User: What is the target, and where is its site?

Expert: It is ribosome-binding factor A from Aquificota, possibly a single domain. The site spans strands, neighbouring loops and helices, including the C-terminal helix. All structures and binding outcomes here are computational predictions, and none has been measured.

User: The target sequence: MKGGHRIERLQELFKEEISRMLVEGRIKDPGVGFVTITKVEVTRDLSFATVYFSVMGSEEEKEETLHALERAAGYIQGQMGRSIRVRKIPRLRFKVDKNLEHSLRIGELLQKIREKK

The starting design, a 63-residue minibinder: DERIRIAAERYEYHKEVVLNFFAYYEVAKARGDRARMRRLRRKGPEAVERFIRSADLLEEALQ

That design is our initial reference, and every edit is to the binder. Phe21 rests on target Phe34, and Arg42 on target Val23. What is your best estimate for Phe21 to Trp with Arg42 to Pro?

Expert: Binding weakens, by this estimate. Both keep their partners, but binder Arg41 loses its hydrogen bond to the backbone of target Val32. Proline may distort the second helix, though neither edit is isolated.

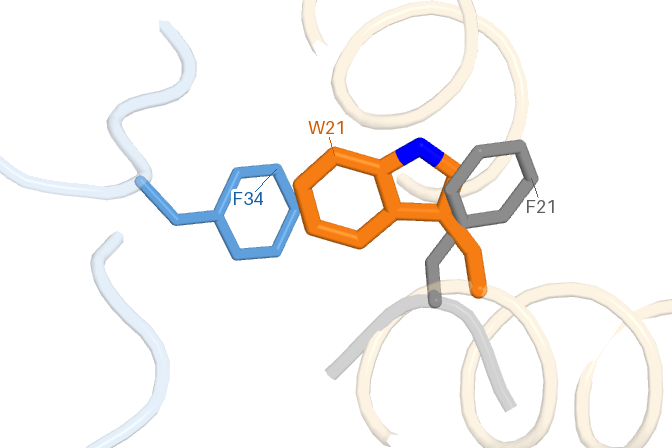
Phe21 to Trp beside target Phe34, with the old side chain gray, the new orange and the target blue. Only one of the repeated predictions is pictured each time, with dashes for its possible hydrogen bonds; some don't hold up in repeat predictions, and the text doesn't count them.

User: Glu49 grazes target Thr36 and Ile37; Ile52 grazes target Asn99, Leu100 and Ser103. Which way does binding move with Glu49 to Ser and Ile52 to Met?

Expert: It stays about flat in the prediction. Met52 settles against target Asn99 and Leu100, while Ser49 remains peripheral. The reference stands.

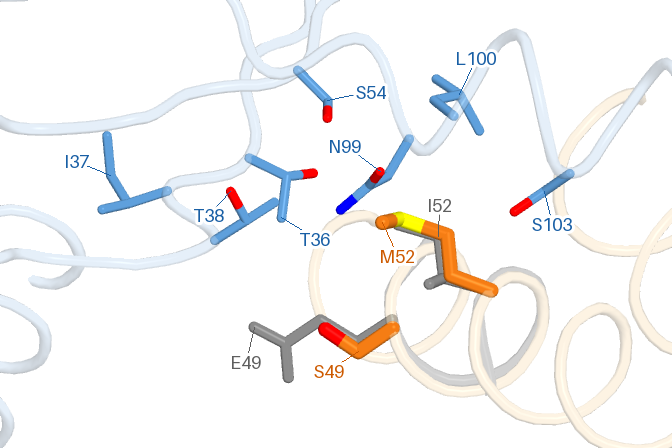
Ile52 to Met and Glu49 to Ser near target Thr36, Asn99 and Leu100.

User: Leu58 lies against target Ile106. Your verdict on Leu58 to Trp, with the lightly touching Ile52 to Lys?

Expert: A large predicted hindrance, with no reliable placement for the binder. Tryptophan's bulk or a charge near target Leu100 could be responsible.

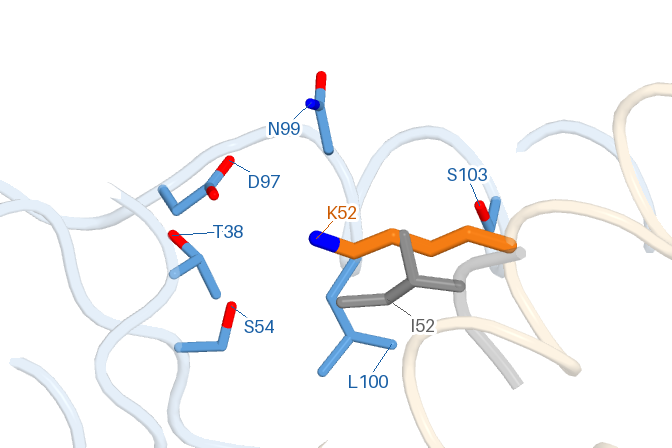
Ile52 to Lys near target Asn99, Leu100 and Ser103.

User: Tyr25 covers target Gly33 and Phe34. Does Tyr25 to Phe strengthen, weaken or preserve binding?

Expert: It strengthens it, by this estimate, and becomes the reference. The ring keeps both partners, and binder Arg38 now meets target Glu24. This patch may prefer a ring without a hydroxyl, which is costly to bury.

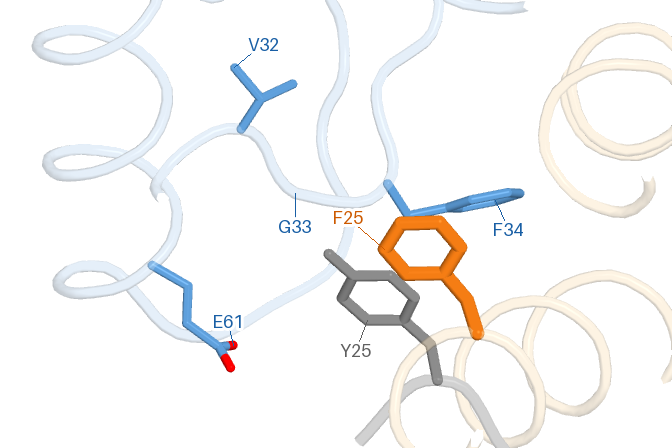
Tyr25 to Phe beside target Gly33 and Phe34.

User: Tyr11 hydrogen-bonds to the backbone of target Ser103, Leu104 and Gly107, and leans on Ile106 and Gly107. Where does Tyr11 to His take binding?

Expert: Sharply downward in the model, which finds no convincing complex. The shorter histidine probably cannot reach that backbone.

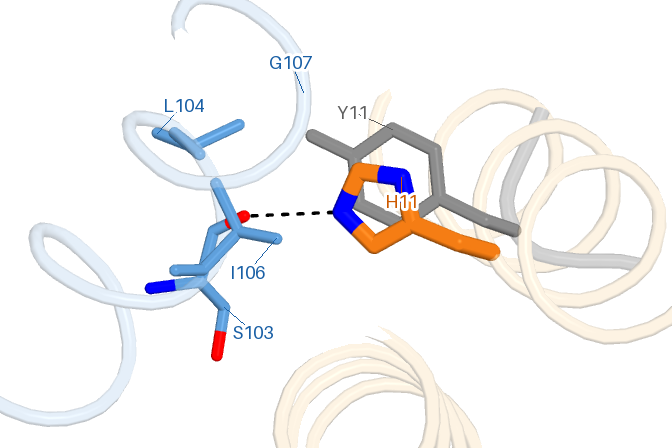
Tyr11 to His beside target Ser103, Leu104 and Gly107.

User: Leu62 contacts target Leu109, Leu110 and Ile113. Is Leu62 to Phe with Tyr11 to Met a help, a hindrance or neither?

Expert: A severe predicted hindrance, leaving the binding mode uncertain. Methionine lacks tyrosine's hydrogen-bonding hydroxyl, although Phe62 may contribute too.

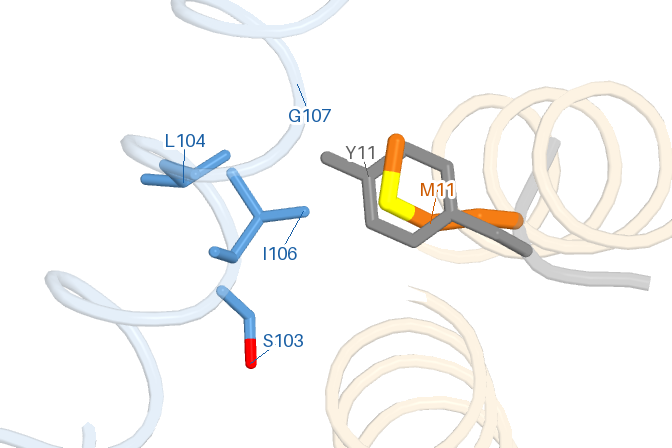
Tyr11 to Met beside target Ser103, Ile106 and Gly107.

User: Phe22 sits on target Met56 and Gly57. Your estimate for Phe22 to Trp with Tyr11 to Pro?

Expert: Predicted binding weakens greatly, again without a dependable structure. Proline removes the hydroxyl and tends to break helices, so this says little about Trp22.

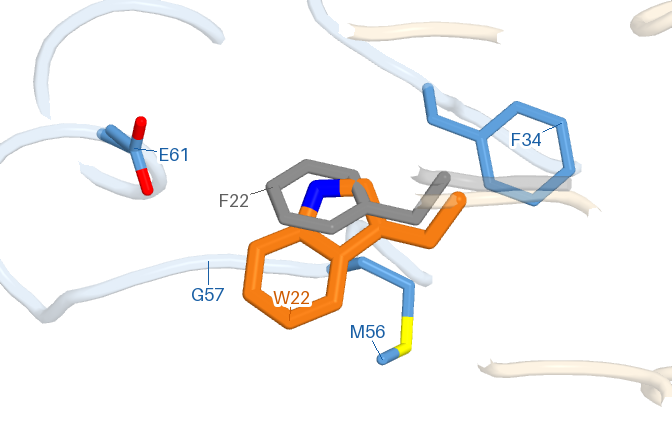
Phe22 to Trp near target Met56 and Gly57.

User: Leu19 just brushes target Met56. Which direction with Leu19 to Ile?

Expert: Essentially nowhere, as computed. Isoleucine is the same size and makes the same faint contact. The Phe25 design remains the reference.

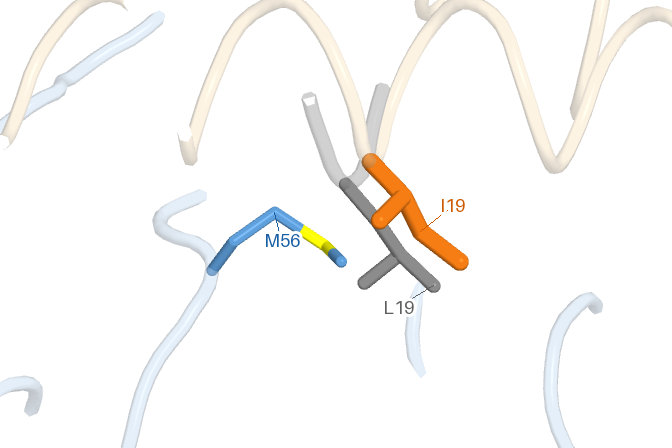
Leu19 to Ile near target Met56.

User: Phe25 covers target Gly33 and Phe34, and Glu49 now grazes target Lys15. Your verdict on Phe25 to Tyr with Glu49 to Asn?

Expert: A predicted hindrance. Tyr25 hydrogen-bonds to the backbone of target Val32, but binder Phe22 leaves target Gly57, and Asn49 finds no lasting partner. This fits the earlier preference for phenylalanine: an extra hydrogen bond need not pay.

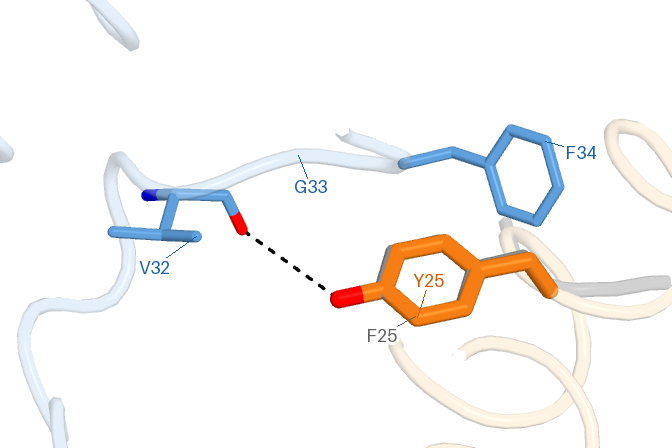
Phe25 to Tyr beside target Val32, Gly33 and Phe34.

User: Phe51 spans target Leu100, Ser103 and Leu104, while Ala61 has no regular partner. What do you estimate for Phe51 to Leu with Ala61 to Leu?

Expert: Weaker predicted binding. Leu51 keeps only target Leu104, and Leu61 still has no partner. Binder Tyr11 and Leu58 pick up target Leu110, apparently too little to replace the ring's coverage.

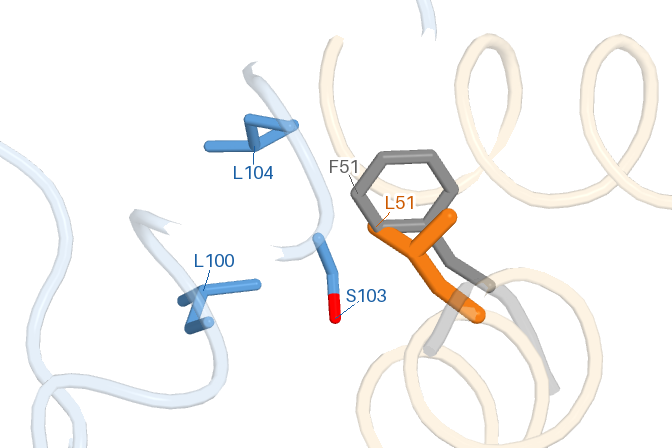
Phe51 to Leu beside target Leu100, Ser103 and Leu104.

User: Arg42 rests on target Val23, and Val48 hardly reaches target Thr36. How does binding move with Arg42 to Gly and Val48 to Ile?

Expert: Upward in the prediction, giving a new reference. Ile48 lies against target Phe34, Val35 and Thr36, while Gly42 only skims Leu22 and Val23. Binder Lys29 gains salt bridges to target Glu61 and Glu64, and binder Arg34 meets target Pro30, though binder Arg38 leaves target Glu24. Isoleucine may fill a gap, but the credit cannot be divided.

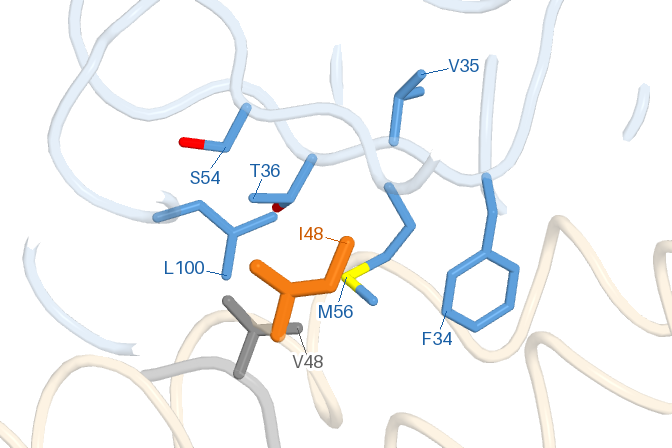
Val48 to Ile beside target Phe34, Val35 and Thr36.

User: Lys29 pairs with those two glutamates. Help, hindrance or neither for Lys29 to Asn?

Expert: A hindrance, the model suggests. Short, neutral asparagine loses both salt bridges and only grazes target Pro30. Binder Phe22 and Arg34 also lose contacts. That acidic patch seems to want a long, positive side chain.

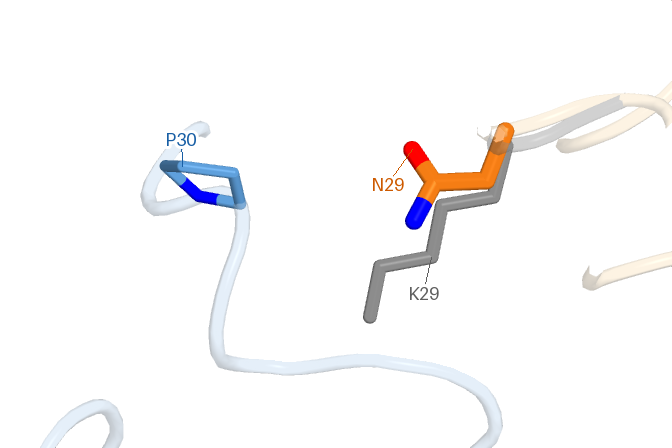
Lys29 to Asn near target Pro30, with the old binder laid onto the new pose.

User: Arg34 leans on target Pro30. Your estimate for Arg34 to Leu?

Expert: Binding strengthens, by this estimate, and the variant becomes the reference. Leu34 scarcely touches target Pro30, while binder Pro45 gains target Leu22. The contacts don't clearly explain the gain.

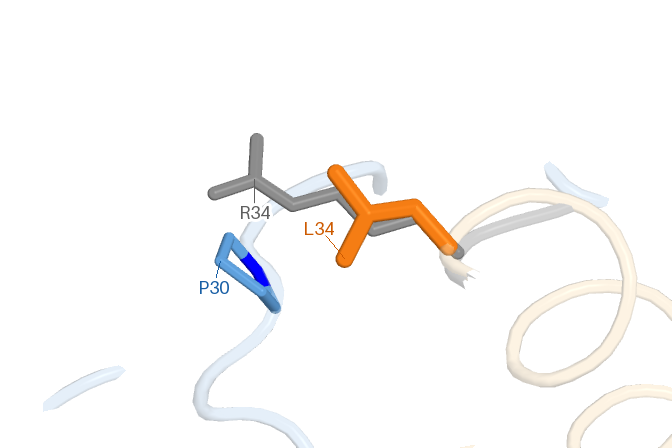
Arg34 to Leu near target Pro30.

User: Ile48 lies on target Phe34, Val35 and Thr36. Which direction with Ile48 to His?

Expert: Steeply downward, as modelled. His48 instead hydrogen-bonds to target Ser54 and touches Leu100. Despite some new contacts elsewhere, binder Lys29 loses both salt bridges. A polar ring probably fits this strand poorly and shifts the binder.

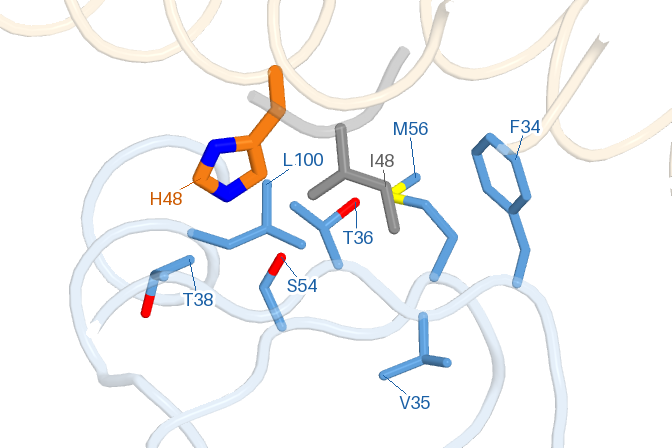
Ile48 to His among target Phe34, Thr36, Ser54 and Leu100.

User: Ala8 skims target Leu110 and Arg114; Phe25 covers target Gly33 and Phe34. Your verdict on Ala8 to Leu with Phe25 to Glu?

Expert: A major predicted hindrance. Leu8 stays marginal, Glu25 loses target Gly33, and binder Lys29 loses target Glu64. Putting a charge on a nonpolar patch is the likelier cause.

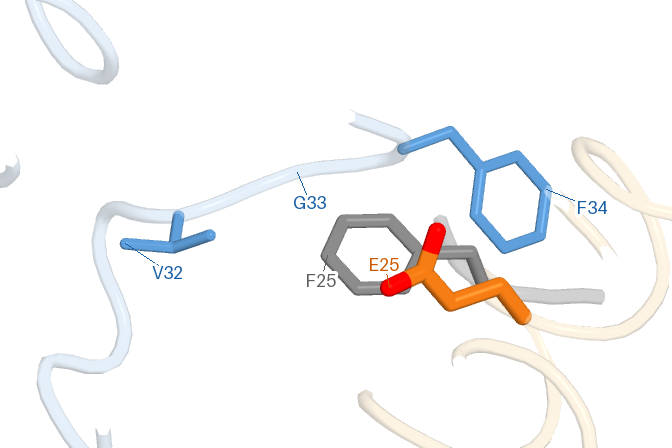
Phe25 to Glu beside target Gly33 and Phe34.

User: Arg38 contacts target Gly25 and Lys28, and Glu49 grazes target Lys15. What is your estimate for Arg38 to Gln with Glu49 to Asn?

Expert: Stronger predicted binding, so both enter the reference. Gln38 hydrogen-bonds to the backbone of target Gly25 and Ile27. Asn49 bonds to target Thr36, while binder Pro45 loses its backbone bond there. Neutral amides may suit these edges, and removing arginine may ease repulsion from target Lys28.

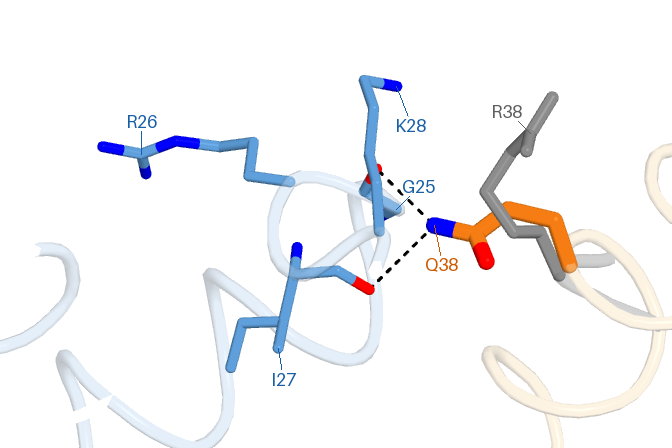
Arg38 to Gln beside target Gly25, Ile27 and Lys28.

User: Leu19 brushes target Met56, and Ile52 lightly touches several target residues, including Asn99 and Leu100. Where do Leu19 to Phe and Ile52 to Met take binding?

Expert: Upward, as computed, and both are carried forward. Phe19 bridges target Met56 and Leu104, and Met52 nestles against Asn99 and Leu100. Met52 appeared earlier in a neutral variant, hinting that the larger ring matters, though the background differs.

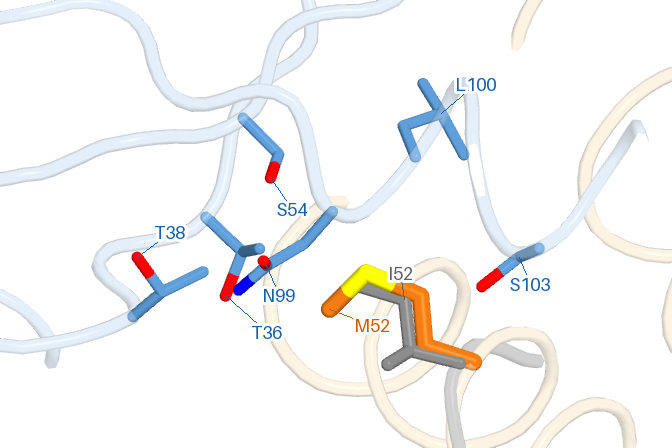
Ile52 to Met near target Asn99 and Leu100.

User: Phe25 still covers target Gly33 and Phe34, and Leu34 skims target Pro30. Your verdict on Phe25 to Leu with Leu34 to Ile?

Expert: A large predicted hindrance. Leu25 loses target Gly33, Ile34 merely grazes target Val23, and binder Lys29's salt bridges disappear. A flat ring may be needed over that glycine, though Ile34 could share the blame.

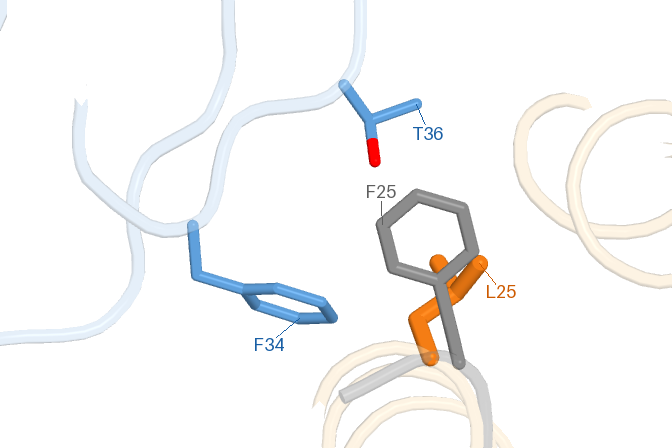
Phe25 to Leu near target Phe34, with the old binder laid onto the new pose.

User: Which design comes out best overall?

Expert: The reference carrying Phe19, Phe25, Leu34, Gln38, Gly42, Ile48, Asn49 and Met52. Its interface is confidently modelled, and its predicted binding is far better than the start's.

Its sequence: DERIRIAAERYEYHKEVVFNFFAYFEVAKARGDLARMQRLRGKGPEAINRFMRSADLLEEALQ

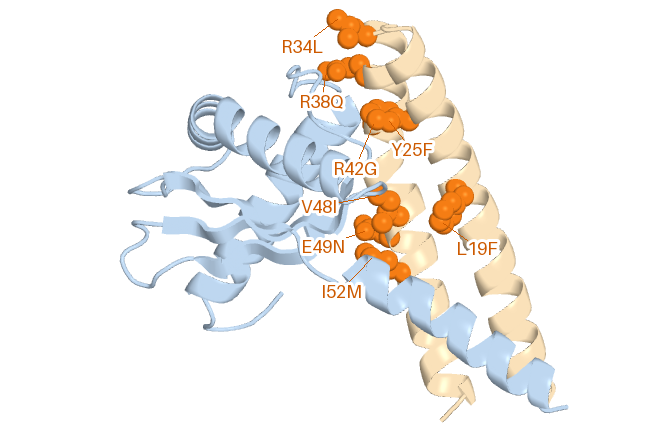
The final complex, target pale blue and binder pale orange, with side chains that differ from the start as orange spheres.

User: What does this target want from a binder?

Expert: The predictions favor a nonpolar core: binder Phe21, Phe22, Phe25 and Ile48 around target Phe34, with Phe19 joining Phe22 and Ile48 on target Met56. Along the target's C-terminal helix, they favor binder Tyr11 for backbone hydrogen bonds and Phe51 for broad coverage, supported by Met52, Leu58 and Leu62.

At the edges, they favor a positive charge at binder position 29, facing target Glu61 and Glu64, leucine over arginine at 34, and amides at 38 and 49, though those were favorable as a pair.

They argue against replacing binder Tyr11, losing the charge at 29 or putting histidine at 48. With less certainty, since those edits came paired, they also disfavor removing the ring at 25 or 51 and placing proline within the helices at 11 or 42.